Designing a minibinder against a gammaproteobacterial acylphosphatase

The target is acylphosphatase from Gammaproteobacteria.

Target sequence: MSRGADSGGSRASEGRVEGRVQGVSFRAAMQAAARRCGAAGWVRNRPDGSVEFLVQGDAAAVQAMLDWARRGPPGASVDAFNARETDPSPGLTDFEVRF

Starting binder: SLLKEFKKLMEKMIKNKNYEEKDVKKVVKLMKKLLKEGKKDPKIFEKFLKIIENLLKYLSGRPLLRDDIQDVFVMLGEEKEFNEMEKRIEEENQ

This is the structural model for those sequences.
């Protein structure tokens, strides 16, 4: 395995939020939060009205992002939150809004 | 120009009444470029906003692309302009 850009201590969590979470700039706000926390990953809208994401980084950054996602941006109402730990993706260095 | 390219894309998407994921990605890419250019040139900015406003009127009742447009405006610090645009559209529909 290459000694890559990823640290050996990276953690990753994937998750989904439900509620009034689309049409409230959730994706843009999450990217800004990720950049403040130093987290990488991505966020996208799903056809069923939920928002799906992956957050990756050190344990503190991942936890901060999960805590943020439970609250959502102003205007959002998060009715359900689900997240689980998953394997980090090598080479993931930015937080992407997926369209 | 970017503005002419964007206008052509919008007219094609409106005329065809269908758009694919690749079309959404191209729209987003051009919007990001035009919003950045518009910060330097108010004339380009105003023309771009008129094109976007017309698209949003067309998308009324078809919400799929609207959320993507909103997020691009917010990502680039233009949330106020997007909100004013939607307010005008809502007033016209009353």
């Amino acid at each position: 395995m290459s000694r890559g850009a990823d640290s050996g201590g990276s953690r990753a969590s994937e998750g989904r939020v439900e509620g009034r979470v689309q049409g409230v700039s959730f994706r843009a706000a999450m990217q800004a939060a990720a950049r403040r926390c130093g987290a990488a990953g991505w966020v996208r809208n799903r056809p069923d009205g939920s928002v799906e994401f992956l957050v990756q980084g050190d344990a503190a950054a991942v936890q901060a992002m999960l805590d943020w996602a439970r609250r959502g941006p102003p205007g959002a109402s998060v009715d359900a939150f689900n997240a689980r730990e998953t394997d980090p993706s090598p080479g993931l260095t930015d937080f992407e809004v997926r369209f | 120009s970017l503005l002419k390219e964007f206008k052509k894309l919008m007219e094609k998407m409106i005329k065809n009444k269908n758009y694919e994921e690749k079309d959404v990605k191209k729209v987003v890419k051009l919007m990001k470029k035009l919003l950045k250019e518009g910060k330097k040139d108010p004339k380009i900015f105003e023309k771009f906003l008129k094109i976007i406003e017309n698209l949003l009127k067309y998308l009324s009742g078809r919400p799929l692309l609207r959320d993507d447009i909103q997020d691009v405006f917010v990502m680039l610090g233009e949330e106020k302009e997007f909100n004013e645009m939607e307010k005008r559209i809502e007033e016209e529909n009353q």

All structures and binding effects described here are computational predictions, not measurements.

For binding to the target, the mutant E21R, D67Y, M75L is predicted to be strongly detrimental. It cannot be placed reliably on the target. In the starting binder, Glu21 on helix 2 only grazes target Phe99. On helix 4, Asp67 makes a backbone hydrogen bond to target Arg27, and Met75 rests against target Ala28 and Val97. Disturbing helix 4 seems the likelier cause, but the changes cannot be separated. The starting design remains the running best.

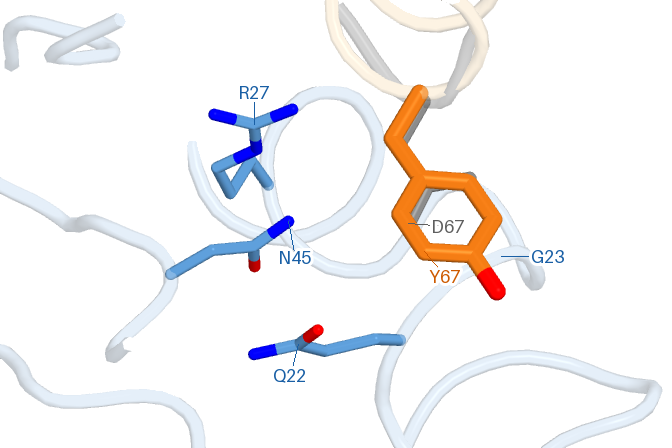
D67Y laid onto the earlier pose near target Gln22, Gly23, Arg27 and Asn45, with the old side chain gray, the new one orange and target residues blue. Throughout, dashed lines are the polar contacts of just the one model drawn; the text counts only contacts that most of the models share.

G61K with L65M: a better binder, by prediction. Neither binder position, 61 in a loop or 65 in helix 4, touches the target steadily before or after. Elsewhere, binder Asp67 gains contact with target Gly23, and binder Asp71 with target Phe99. The effect is presumably indirect, perhaps through how helix 4 sits. Both changes are carried forward.

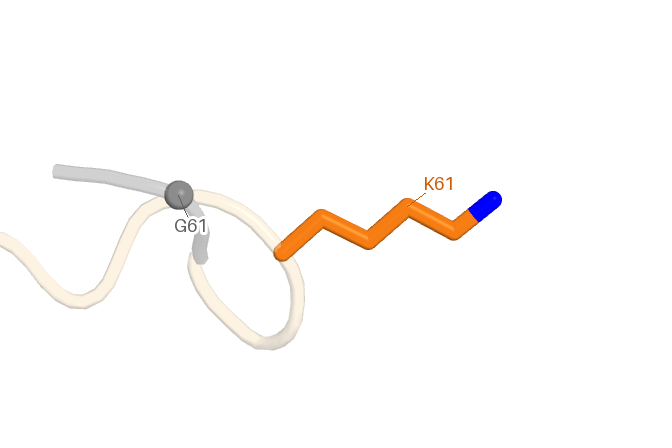
G61K, with no target residue close enough to be drawn.

The L64Q substitution greatly reduces predicted affinity for the target. Binder Leu64, in helix 4, has no steady target contact; the glutamine hydrogen-bonds to target Gln22, and the pose shifts. Binder Asp67 gains hydrogen bonds to the backbone of target Val24 and Ser25, and binder Asp71 reaches target Val97. However, binder Arg66 loses its bond to the target Gly23 backbone, and binder Asp71 and Val74 come off target Ala28. In this background, the shift apparently costs more than the new bonds return. Leu64 stays.

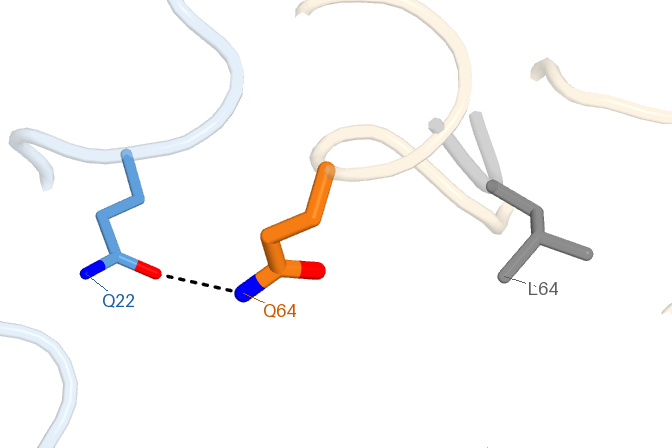
L64Q beside target Gln22, with the old binder laid onto the new pose.

The pair E53K and Q70R is computed to be very detrimental to binding. No dependable binding mode emerges. Binder Glu53, in helix 3, has no steady target contact, whereas Gln70, in helix 4, lies against target Ser25 and hydrogen-bonds to it. Both changes add positive charge, but this mutant cannot tell us whether either alone would do harm. Neither is kept.

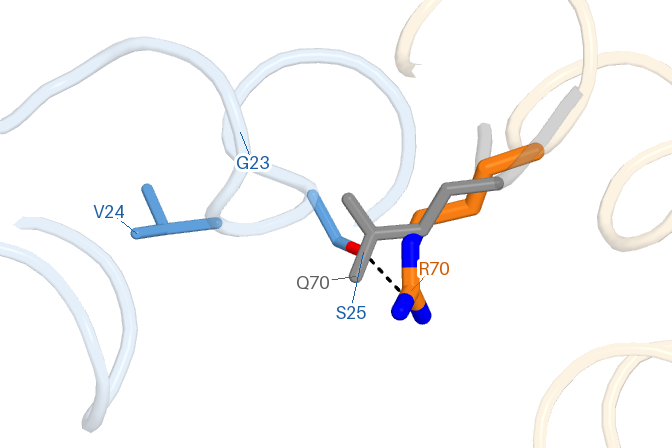
Q70R near target Gly23, Val24 and Ser25.

K32Y with D71K: a much worse binder in the model. Its position on the target is uncertain. Binder Lys32, in helix 2, makes no steady contact, but Asp71, in helix 4, forms a salt bridge with target Arg27, hydrogen-bonds to the target Ala28 backbone and touches target Phe99. Lysine would put a positive charge next to the arginine and could not accept that hydrogen bond, so it is the natural suspect, though not tested alone. The running best stands.

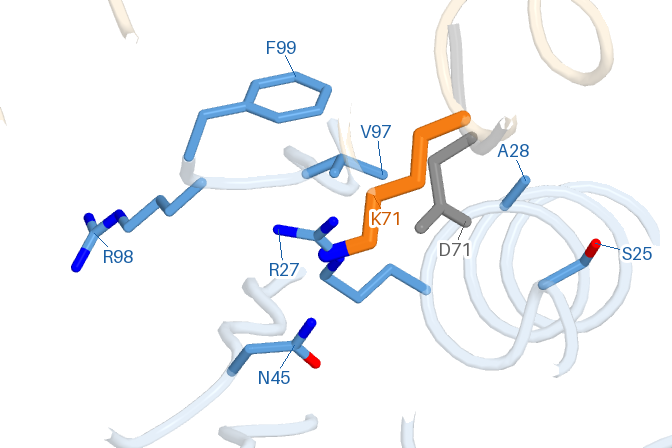
D71K laid onto the earlier pose, among target residues including Ser25, Arg27, Ala28 and Phe99.

The K25Q substitution enhances predicted affinity for the target. Binder Lys25, in helix 2, merely brushes target Phe99, while glutamine hydrogen-bonds to its backbone. An amide can both donate and accept hydrogen bonds, and it probably suits this spot better than a long, mobile lysine. Binder Asp71 loses contact with target Phe99, evidently an affordable loss. Gln25 joins the running best.

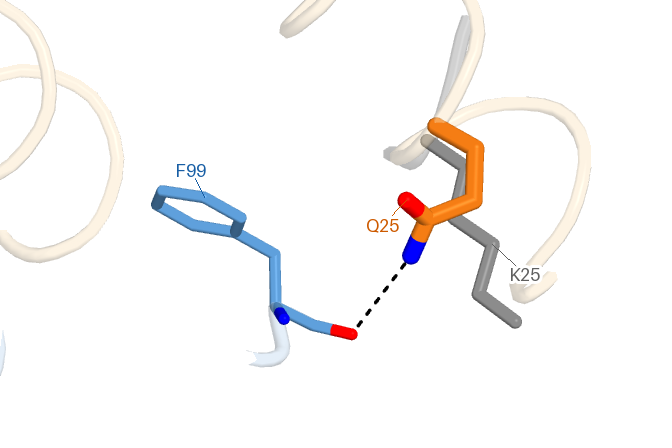
K25Q beside target Phe99.

For binding to the target, P63K with V74A is predicted to be beneficial. Both sit in binder helix 4. Position 63 has no steady contact either way, and where Val74 presses on target Ala28, alanine only skims it and target Ser25. The gains come nearby: binder Gln70 trades its hydrogen bond to target Ser25 for one to the target Gly23 backbone, binder Asp71 bonds to the target Arg27 backbone, and Glu79, in binder helix 5, takes up target Ser25. A smaller side chain may let the helix settle closer, or removing proline may alter its first turn. Both changes are kept.

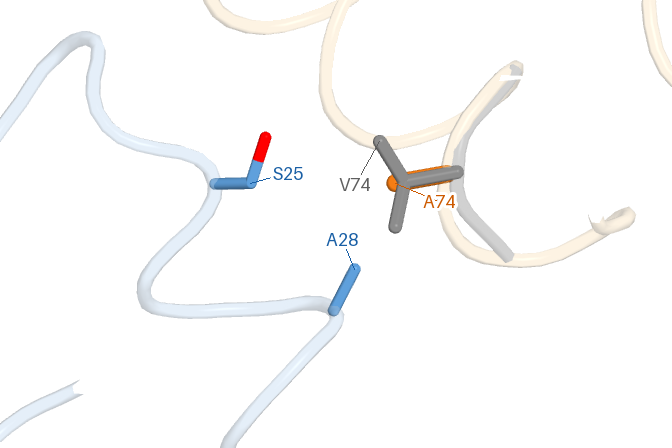
V74A beside target Ser25 and Ala28.

Q70D with E79Q: a far weaker predicted binder. The shorter binder Asp70 gives up the target Gly23 backbone and instead hydrogen-bonds to both the side chain and backbone of target Ser25. Binder Gln79 loses the bond that glutamate made to that serine, while binder Asp71 regains target Phe99. The earlier arrangement, spanning target Gly23 and Ser25, seems preferable to concentrating bonds on the serine. The mutant is dropped.

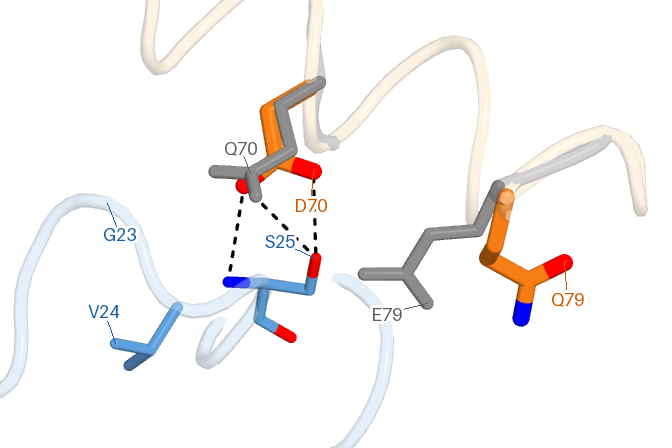
Q70D and E79Q, with target Gly23, Val24 and Ser25.

Together, Q25R, Q70R and D71V sharply reduce computed affinity for the target. Binder Arg25 loses the bond to the target Phe99 backbone, and binder Arg70 leaves target Gly23, only grazing target Ser25. Binder Val71 nestles against target Arg27, Ala28, Val97 and Phe99, but cannot make the aspartate's salt bridge or backbone-directed hydrogen bonds. Binder Asp67 swaps its backbone bond to target Arg27 for a salt bridge, and binder Arg66 releases target Gly23. Greasy contact appears a poor substitute for this polar network, and none of the changes is kept.

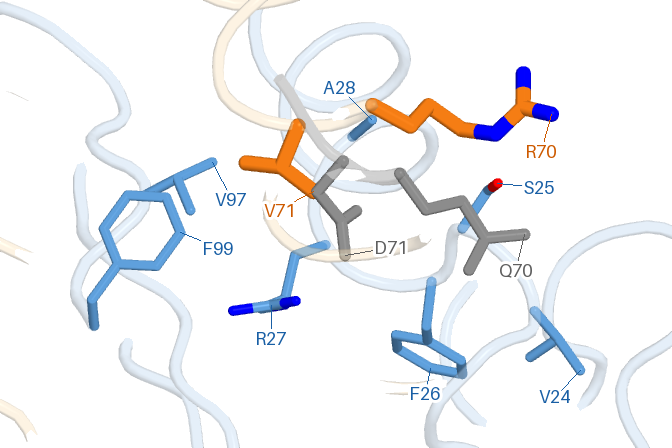
D71V and Q70R, with target residues including Ser25, Arg27, Ala28, Val97 and Phe99.

For binding, Q25L with M75W is modelled as highly detrimental. The binder finds no convincing placement. Leucine at binder position 25 cannot reproduce the glutamine's hydrogen bond to target Phe99. Binder Met75 fits against target Ala28, Val97 and Phe99, where a rigid tryptophan may be too bulky. Either could be responsible, and the running best is unchanged.

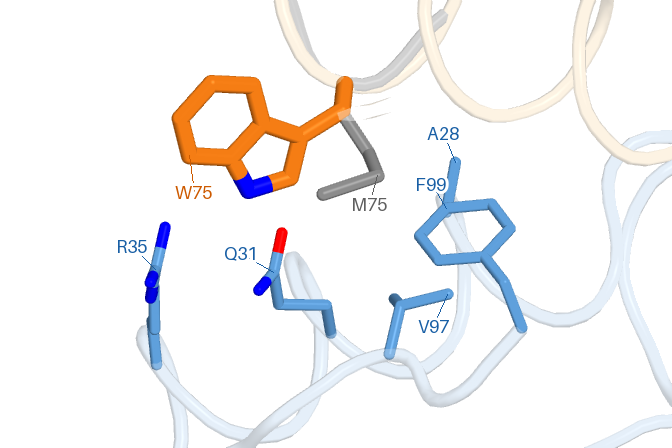
M75W laid onto the earlier pose near target Ala28, Gln31, Arg35, Val97 and Phe99.

D67E, Q70E and E79L: a much poorer binder, as predicted. The complex is too uncertain to read. In the running best, binder Asp67 and Gln70 both hydrogen-bond to the target Gly23 backbone, and binder Glu79 bonds to target Ser25. The changes lengthen the first, charge the second and strip the polar group from the third, plausibly loosening the hold on this target loop. All are discarded.

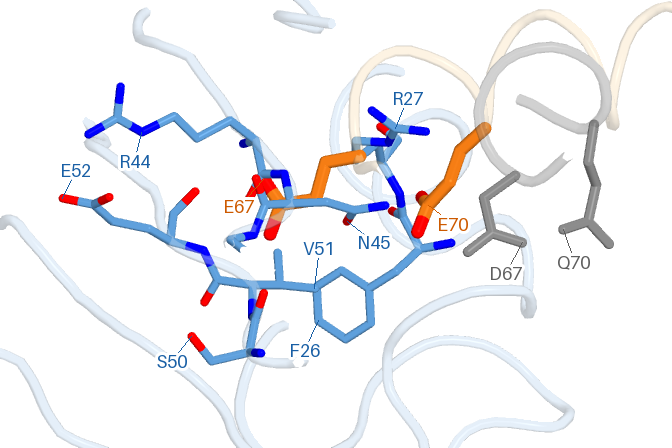
D67E and Q70E laid onto the earlier pose, with target residues including Phe26, Arg27, Arg44 and Asn45.

The R66E and D67P substitutions severely reduce predicted affinity for the target. No trustworthy pose results. Binder Arg66 and Asp67 both hydrogen-bond to the target Gly23 backbone, and Asp67 also makes its backbone bond to target Arg27. Glutamate reverses the charge at 66, while proline removes the carboxylate at 67 and may distort helix 4. The original residues stay.

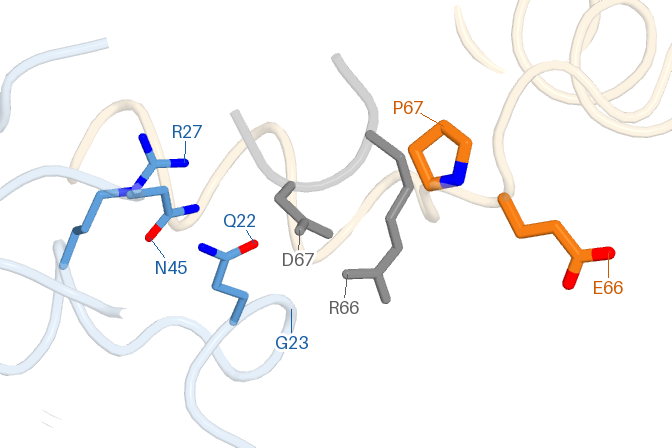
D67P and R66E laid onto the earlier pose near target Gln22, Gly23, Arg27 and Asn45.

For binding to the target, E21K is predicted to be essentially neutral. Glutamate and lysine at this helix 2 position of the binder both make only glancing contact with target Phe99. Charge seems to matter little at this edge of the interface, and Glu21 is retained.

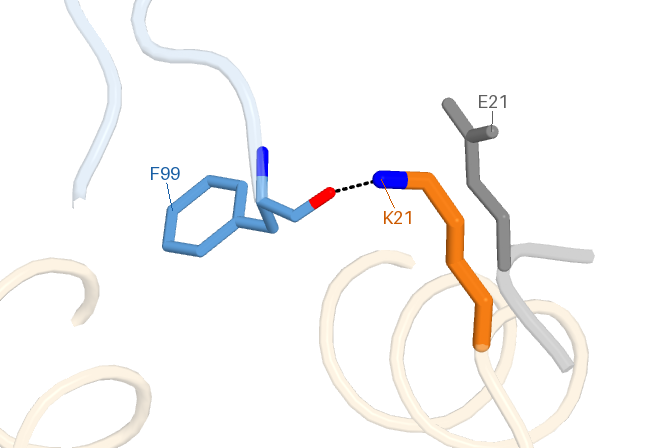
E21K beside target Phe99.

Y19F, Q25K and L64Q: a worse binder by computation. Neither binder loop position 19 nor position 64 contacts the target steadily, before or after. Returning binder position 25 to lysine gives up the hydrogen bond to the target Phe99 backbone. That fits the earlier gain from glutamine, although the other changes may contribute. The running best holds.

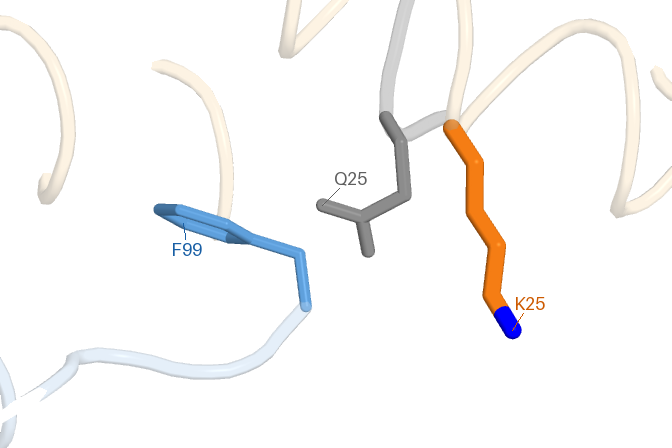
Q25K beside target Phe99.

The Q25E and D71Y substitutions greatly lower modelled affinity for the target. The mutant has no reliable docking position. Glutamate at binder position 25 lacks the amide's hydrogen-bond donor, and may be repelled by the terminal carboxylate of target Phe99. Tyrosine at binder position 71 puts a large neutral ring where aspartate pairs with target Arg27 and bonds to the backbone of target Arg27 and Ala28. Neither is carried forward.

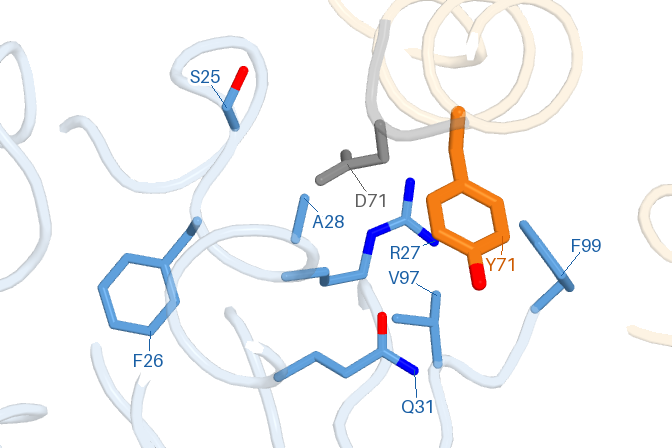
D71Y among target residues including Ser25, Arg27, Ala28, Val97 and Phe99.

For binding to the target, the combination L64Q, D68N, Q70R is predicted to be beneficial. Binder Gln64 makes no steady contact here. Binder Asn68, in helix 4, replaces the aspartate's salt bridge to target Arg27 with a hydrogen bond and still rests on target Phe99. Binder Arg70 keeps the bond to the target Gly23 backbone and also lies along target Gly23 and Ser25, perhaps offsetting binder Arg66's lost bond to that glycine. Both L64Q and Q70R appeared in losing mutants, so their effects seem to depend on background, and no single change can take the credit. All three are kept.

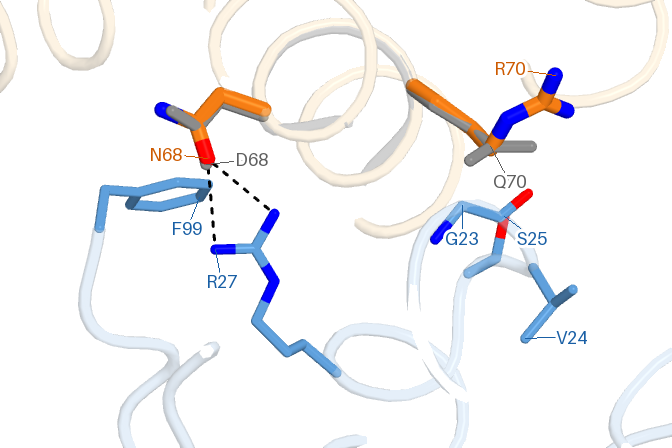
Q70R and D68N, with target Gly23, Val24, Ser25, Arg27 and Phe99.

This mutant is the best overall, with a confidently modelled interface and much better predicted binding than the start. It carries K25Q, G61K, P63K, L64Q, L65M, D68N, Q70R and V74A.

Final binder: SLLKEFKKLMEKMIKNKNYEEKDVQKVVKLMKKLLKEGKKDPKIFEKFLKIIENLLKYLSKRKQMRDNIRDVFAMLGEEKEFNEMEKRIEEENQ

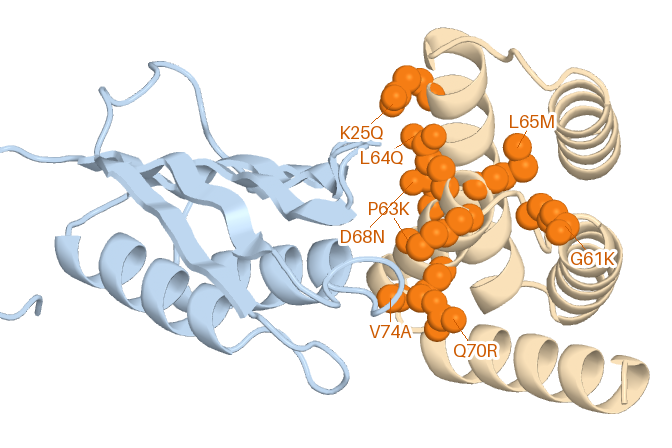
The whole final complex, with the target pale blue, the binder pale orange and side chains that differ from the start as orange spheres.

The predictions favor a binder whose helix 4 presents polar groups to the target stretch from Gln22 to Ala28. Binder Asp71 appears central: its short carboxylate pairs with target Arg27 and bonds to the target backbone, and every mutant replacing it fares badly, as does every mutant replacing binder Asp67, though always alongside other changes. Binder position 68 can engage target Arg27 with a neutral amide. Around these, the models favor a long hydrogen-bond donor at binder position 70 for target Gly23, and glutamate at 79 for target Ser25. In the final model, binder Lys63 also hydrogen-bonds to target Gln22.

At the target's hydrophobic patch, the predictions favor flexible binder Met75 against target Ala28, Val97 and Phe99, with binder Val24, Val28 and Val72 around the phenylalanine. Binder Gln25, bonding to that residue's backbone, is the one gain shown in isolation, and small alanine suits binder position 74 in combination with Lys63. The predictions argue against positive, greasy or bulky side chains at binder position 71, proline at 67, acids at 70, tryptophan at 75, and new hydrogen bonds that come at the price of a shifted pose.